# Tuning a minibinder against ribosomal protein uL10

Our target is the large ribosomal subunit protein uL10 from Deinococcus geothermalis.

Target sequence: MANERNQQNLTSLRGSLTGVETFYVVDYQGLTAGQLSQLRKNIREKGGQLIVAKNTLINLALQESGRDFSDALKGPSALVLAQEDPAGVAKALSDAAKGNDKGIPAIKGGFVEGNRVDVRVVERLASLGSKQSLQGELVGVLSAHLSNFVGILEAYRDKLGGGAAEAQG

Starting binder: SEEERLARELRRLLIRIVVVMGDEGEEEFKEIKEIYARIENGELSVEELRALIEFAREALREKERERERARQ

In silico complex, binder last:
Amino acid sequence: MANERNQQNLTSLRGSLTGVETFYVVDYQGLTAGQLSQLRKNIREKGGQLIVAKNTLINLALQESGRDFSDALKGPSALVLAQEDPAGVAKALSDAAKGNDKGIPAIKGGFVEGNRVDVRVVERLASLGSKQSLQGELVGVLSAHLSNFVGILEAYRDKLGGGAAEAQG
Amino acid sequence: SEEERLARELRRLLIRIVVVMGDEGEEEFKEIKEIYARIENGELSVEELRALIEFAREALREKERERERARQ
Repeated sequence: MANERNQQNLTSLRGSLTGVETFYVVDYQGLTAGQLSQLRKNIREKGGQLIVAKNTLINLALQESGRDFSDALKGPSALVLAQEDPAGVAKALSDAAKGNDKGIPAIKGGFVEGNRVDVRVVERLASLGSKQSLQGELVGVLSAHLSNFVGILEAYRDKLGGGAAEAQG
Repeated sequence: SEEERLARELRRLLIRIVVVMGDEGEEEFKEIKEIYARIENGELSVEELRALIEFAREALREKERERERARQ
């Protein structure tokens, strides 16, 4: 019975992960059932899905695709699928954690387009979704701060006619 | 629409750059946040989206060359 239930849960988990390369792993211990229900709703609004599963089953399902997260799977964990909107789902997790004094759900990391990421990167992704007022021209801001882009940006500006003053005096 | 398609592609590329950066490049990350916010606000023209996509692709190609050299 326990082995058969575990196999059914693993099969379901494998199905949910089919074609999914972007997901997070969180510790949800300490959330009330109501808080967990609201979190599921907020994640679904961003095209994601929260899946609670035993760490053993999570690890088995990930290893089948060559992914290893066993070093970080401590305590009760959930998978949070974020294929459609990685930043929006990460923001939903971060906002939920800020809504309580325990910092739960606690982000453990995840995978983004097949690359393992730690919690610091997931928090960076979470901050991408915030609406902010931009100061100055986008092109000017890029030129000032992203040195790898400067040559390409100026070449593209010339294609758009942005370099007309340079070319024609 | 083409605008929506380009916006999705640019968002995806920016996320890949953030992943490659890890926890480094704080000033570069601030710029990526500003670009991402303009996409979400619908503030970028088709021409601007195309320019930034080419930018992002070149940045990723250079990062991949760096990773390949580090393996050798």

Every structure and binding effect here is inferred by computation, not observed in an experiment.

## The second and third helices

Carrying E47L and A51M, the binder is predicted to bind worse than the starting design, our first reference. In its third helix, E47 rests against the target's L160 and A51 against the target's Y156. The binder shifts, and neither new side chain keeps a steady contact. Methionine may be too long for the alanine's place, but this mutant cannot tell us which replacement is responsible.

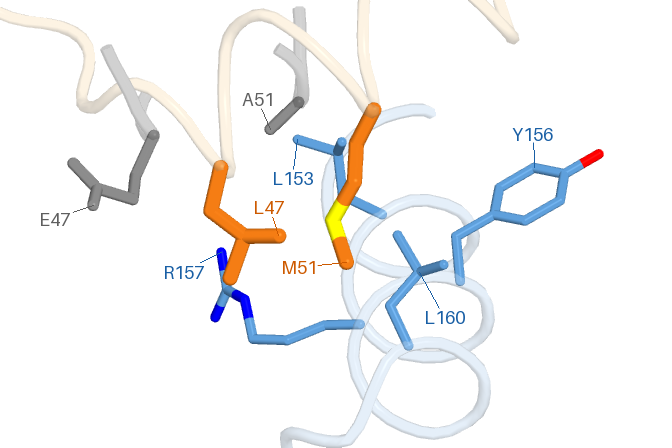
A51M and E47L near the target's L153, Y156, R157 and L160, with old side chains in gray, new ones in orange and target residues in blue. Here and below, any dashes link polar atoms that lie close in one sampled model; some don't hold up in repeat predictions, and the text doesn't count them.

As a result of M21Q and E58R, predicted affinity is essentially neither gained nor lost. Position 21, in the first helix, only grazes the target's R124 as either methionine or glutamine. Position 58, in the third, has no lasting contact with either charge. The pose moves, but both sites seem peripheral, and we keep the reference.

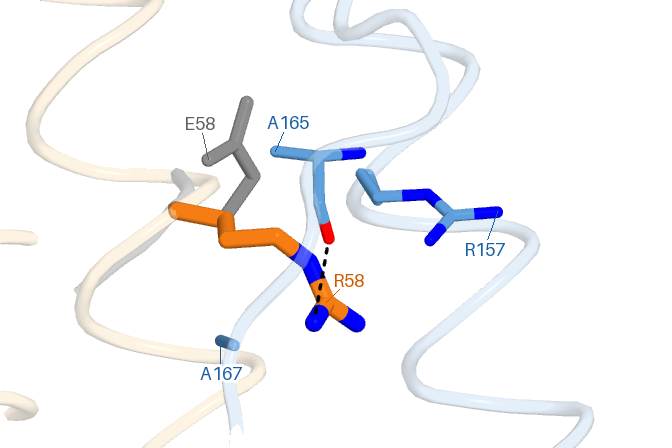
E58R with the target's R157, A165 and A167, the old binder overlaid on the new pose.

Next come E31Y and E34F, in the second helix. Predicted affinity: roughly maintained. Position 31 gives up a hydrogen bond to the target's H145 but still lies against that residue, and now against F149 too. Position 34 moves from the target's L134 to L142 and L146 as the pose changes. The aromatic rings find hydrophobic partners, yet apparently just trade one set of contacts for another, so the reference stays.

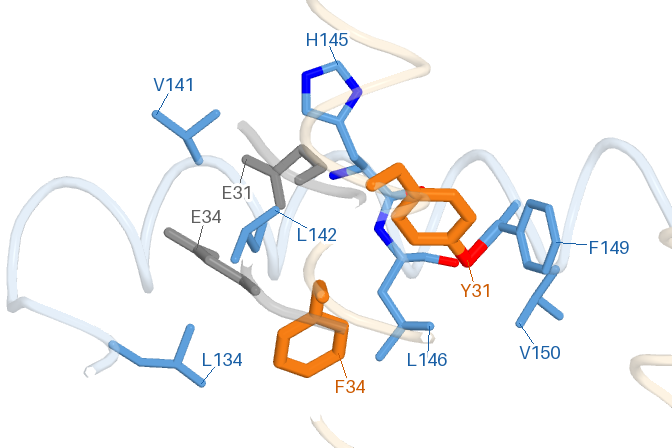
E31Y and E34F among the target's L134, V141, L142, H145, L146, F149 and V150.

As long as K33V and E54D are included, the binder is expected to outbind the reference. Position 33, in the second helix, touches the target's L128 before and after, while position 54, in the third, has no steady partner either way. The binder resettles: its F29 moves from the target's L128 to S127, its A37 reaches S133, and its F55 leaves I152. A compact, nonpolar valine plausibly suits a leucine neighbor better than lysine does, though we cannot separate the two replacements. Both go into our new reference.

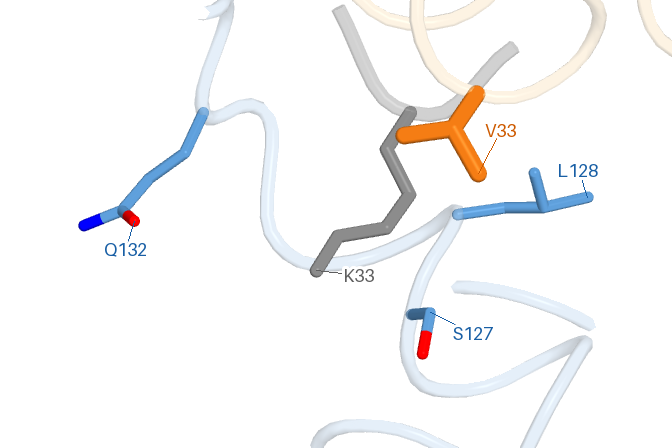
K33V beside the target's S127, L128 and Q132.

## Around the target's R124 and L128

Carrying F29V and I32L, both in the second helix, the binder has weaker predicted binding than the reference. F29 spans the target's R124 and S127, whereas valine reaches only R124. Position 32 goes from brushing the target's L128 to leaning on F149. Elsewhere, the binder's V18 gains L128 and its D23 gains a backbone hydrogen bond to R124, but D23 also comes close to the target's like-charged D118. That repulsion or the smaller side chain at 29 may outweigh the gains.

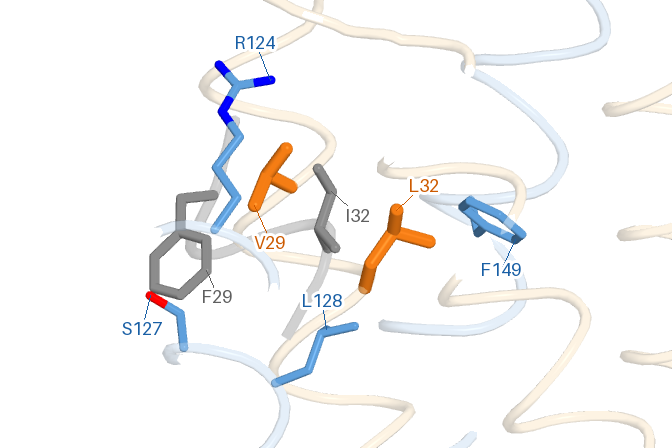
F29V and I32L with the target's R124, S127, L128 and F149.

With I32E and E40K, a great deal of predicted affinity is lost. In the reference's second helix, I32 lightly touches the target's L128 and E40 lies against the target's K131. The mutant has no reliable pose, so we have no new contacts to read. Chemistry offers two suspects: a carboxylate in a hydrophobic setting, and a lysine facing another lysine.

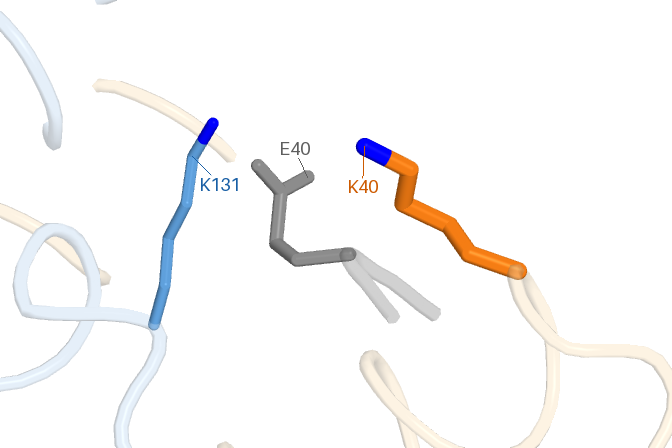
E40K near the target's K131, the mutant overlaid on the earlier design's pose.

Now take I15L, in the first helix. Predicted affinity: worsened. Isoleucine touches the target's P86 and L125, but leucine keeps only P86. These side chains are equal in size and similarly hydrophobic, so the likely difference is shape: branching next to the backbone seems to let isoleucine reach both partners.

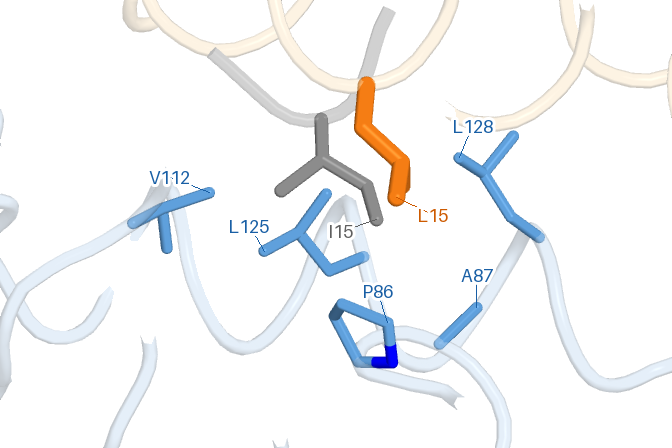
I15L amid the target's P86, A87, V112, L125 and L128.

As long as E34G and Y36I are present, the binder is expected to fall far short of the reference. E34 touches the target's L134 and hydrogen-bonds to its backbone, and glycine keeps no steady contact. Y36 spans the target's A87 and L128, and isoleucine retains only L128. In the shifted pose, the binder's I15 loses L125 and its A37 loses S133, which a new salt bridge from its R11 to the target's D85 does not offset. Glycine may also loosen the second helix, where both replacements sit.

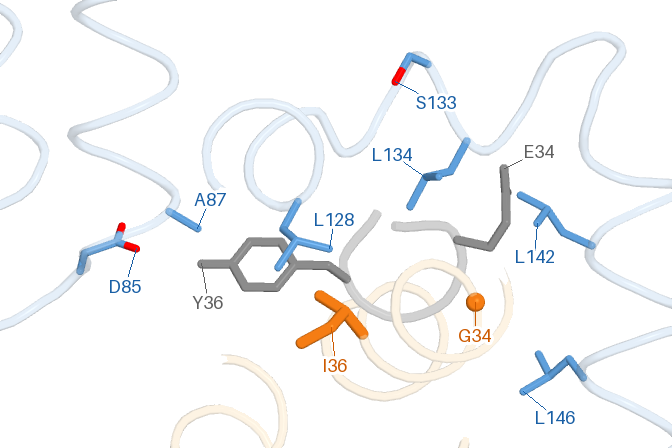
E34G and Y36I with the target's D85, A87, L128, S133, L134, L142 and L146.

Carrying F29M, the binder is predicted to bind much like the reference. Methionine stays on the target's R124 and swaps S127 for L128, while the binder's I35 picks up the target's F149. An aromatic ring therefore looks optional here, since a long nonpolar chain seems to serve as well. With no clear gain, we keep phenylalanine.

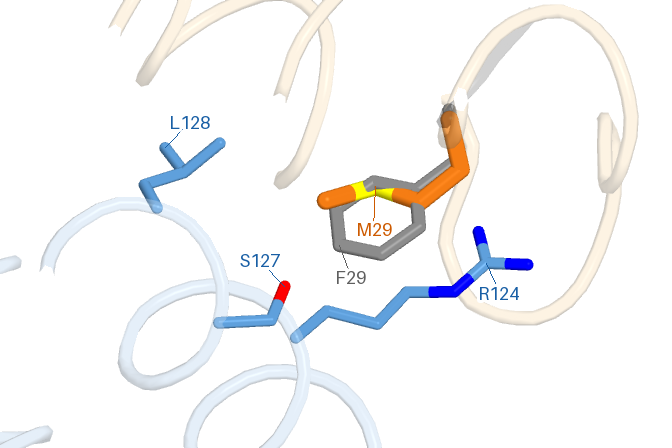
F29M beside the target's R124, S127 and L128, the old binder overlaid on the new pose.

As a result of Y36G, predicted affinity is lost. Where tyrosine covers the target's A87 and L128, glycine hardly reaches L128. The pose shifts, the binder's V33 slides from L128 to S127, and its E34 leaves L134. The binder's L14 does find L128, and the salt bridge from its R11 to the target's D85 reappears, again without rescuing the mutant. This single replacement suggests that the tyrosine matters, through its bulk, its support of the helix, or both.

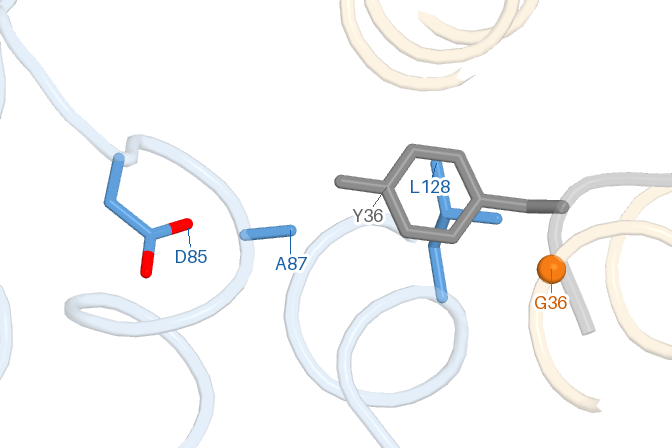
Y36G near the target's D85, A87 and L128.

## The target's F149 and the binder's first loop

We turn to A59K, in the third helix. Predicted affinity: improved. Alanine has no steady contact, but lysine reaches the target's F149. As the pose adjusts, the binder's L14 also meets F149, its D23 settles against the target's R120, and its E31 hydrogen-bonds to the target's N148. Lysine's long hydrocarbon stem can lie on an aromatic ring while its charge stays in water, which may explain the gain. This mutant becomes the reference.

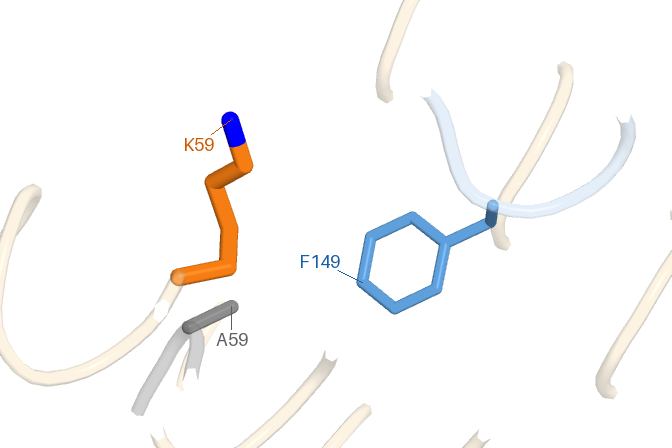
A59K next to the target's F149.

As long as G25L is included, we expect the binder to underperform the reference by a wide margin. G25, in the loop after the first helix, just skims the target's R124, and leucine finds no steady partner. The losses are elsewhere: the binder's V18 leaves R124, its E24 loses a backbone hydrogen bond to that arginine, and its E31 loses the bond to N148. Glycine probably permits a backbone turn that leucine cannot easily adopt.

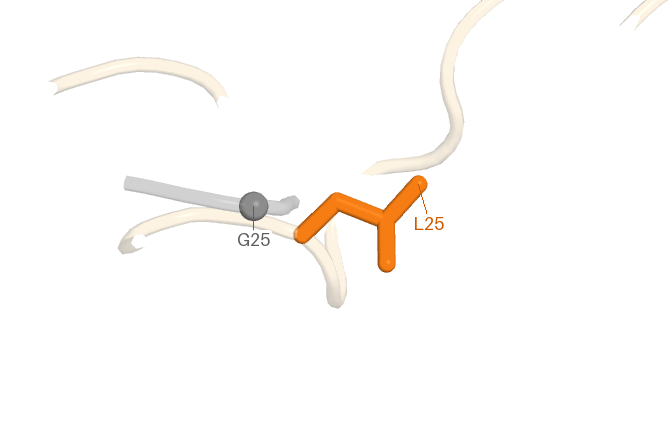
G25L, with no target residue near enough to be drawn.

Carrying I35V, in the second helix, the binder is modelled as binding about as well as the reference, which we retain. Isoleucine touches the target's F149 and V150, and the shorter valine keeps F149 alone. The hydrogen bond from the binder's E31 to the target's N148 also goes, so neither lost contact appears essential.

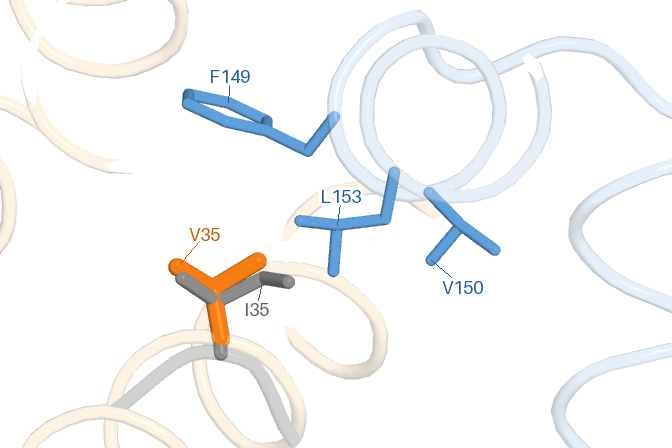
I35V with the target's F149, V150 and L153.

## Polar contacts along the interface

As a result of N41F and E48R, predicted affinity drops sharply. N41, at the end of the second helix, has only a glancing contact with the target's K131. E48, in the third helix, lies against the target's L153, Y156 and R157 and forms a salt bridge with R157. The mutant cannot be placed with confidence. Turning that bridge into two facing positive charges is a plausible cause, although the phenylalanine may contribute.

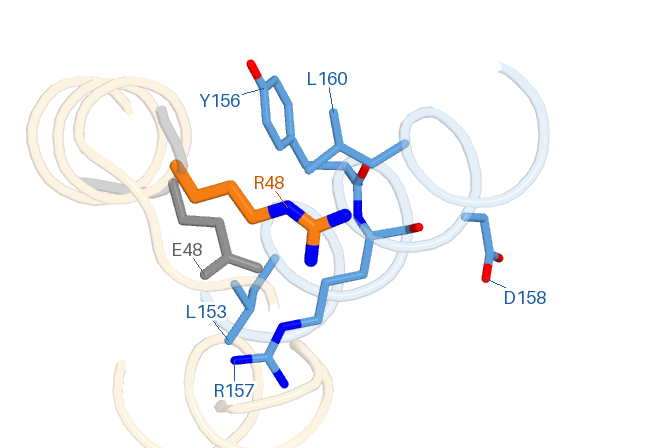
E48R near the target's L153, Y156, R157, D158 and L160, the mutant overlaid on the earlier design's pose.

Consider E34Q. Predicted affinity: about the same, so the reference stands. In this pose, glutamate hydrogen-bonds to the target's S133 and to the backbone of L134. Glutamine loses those bonds but still rests against S133. Together with the earlier mutant carrying phenylalanine here, this suggests that neither the charge nor the hydrogen bonds are required.

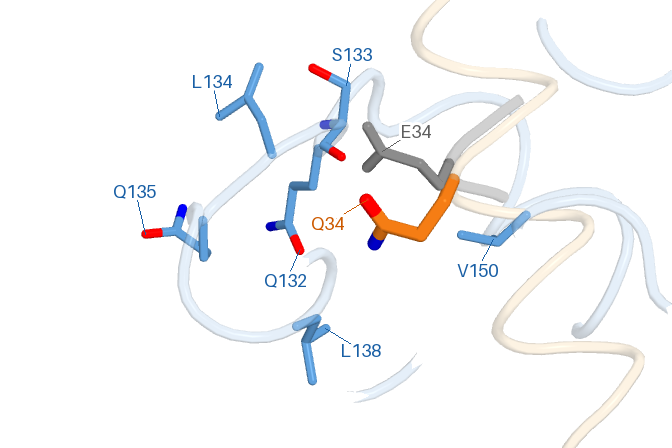
E34Q among the target's Q132, S133, L134, Q135, L138 and V150.

As long as E24W and F29E are included, the binder is expected to trail far behind the reference. In the loop, position 24 exchanges its backbone hydrogen bond to the target's R124 for packing against it. Position 29, formerly on R124 and S127, loses steady contact despite now carrying a charge opposite to arginine's. The binder shifts and picks up contacts with the target's L142, L146 and F149, but its R12 no longer rests on E113, its L14 on F149, or its D23 on R120. Either replacement could be upsetting the fit around R124.

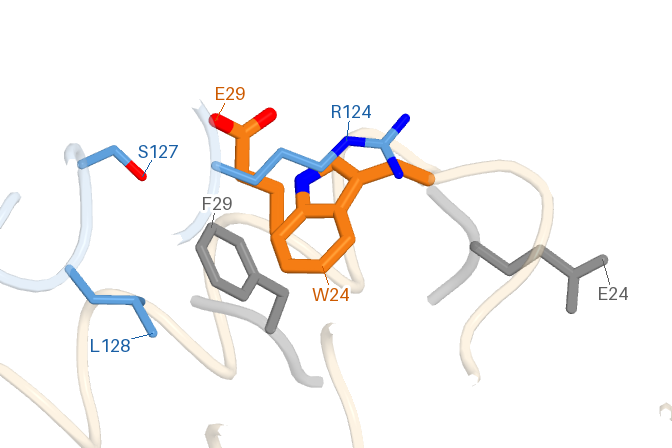
F29E and E24W beside the target's R124, S127 and L128.

## The whole interface

The best design carries K33V, E54D and A59K. Its modelled interface is confident, and it is predicted to bind far better than the starting binder.

Final binder: SEEERLARELRRLLIRIVVVMGDEGEEEFKEIVEIYARIENGELSVEELRALIDFAREKLREKERERERARQ

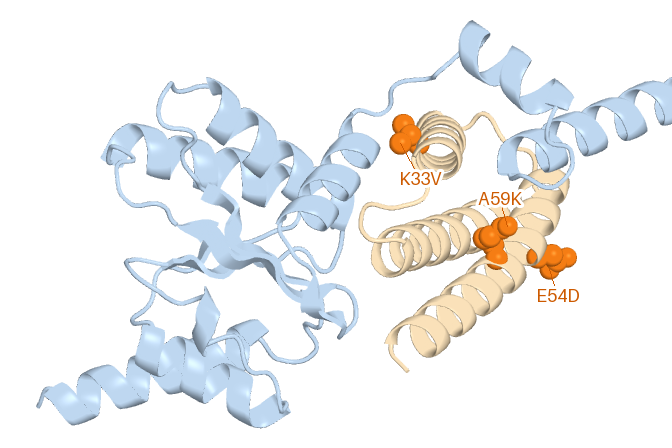
The final complex, with the target in pale blue, the binder in pale orange and side chains that differ from the start as orange spheres.

So what does this target want? The predictions favor well-fitted nonpolar surfaces over its patch around P86, A87, L125 and L128. On the binder, that means isoleucine rather than leucine at 15, a large side chain such as tyrosine at 36, phenylalanine or methionine at 29, and probably valine at 33. They also favor surrounding the target's F149, with the stem of a lysine at 59 joining the binder's L14, I32, I35, L52, F55 and A56. Position 35 can be isoleucine or valine.

Around these patches, the best model pairs opposite charges: the binder's R12 and R16 with the target's E113, its D23 with R120, its E26 with R124, and its E48 with R157. These pairs are not tested one at a time. The predictions also favor glycine at 25, probably because it shapes the loop whose backbone holds the target's R124. Positions 21, 31 and 58 look tolerant, and 34 accepts glutamine.

The clearest things to avoid, according to the predictions, are bulk at 25 and glycine at 36. Paired replacements add more tentative warnings against acidic residues at 29 or 32, and against positive charges at 40 or 48, where they would face the target's K131 and R157.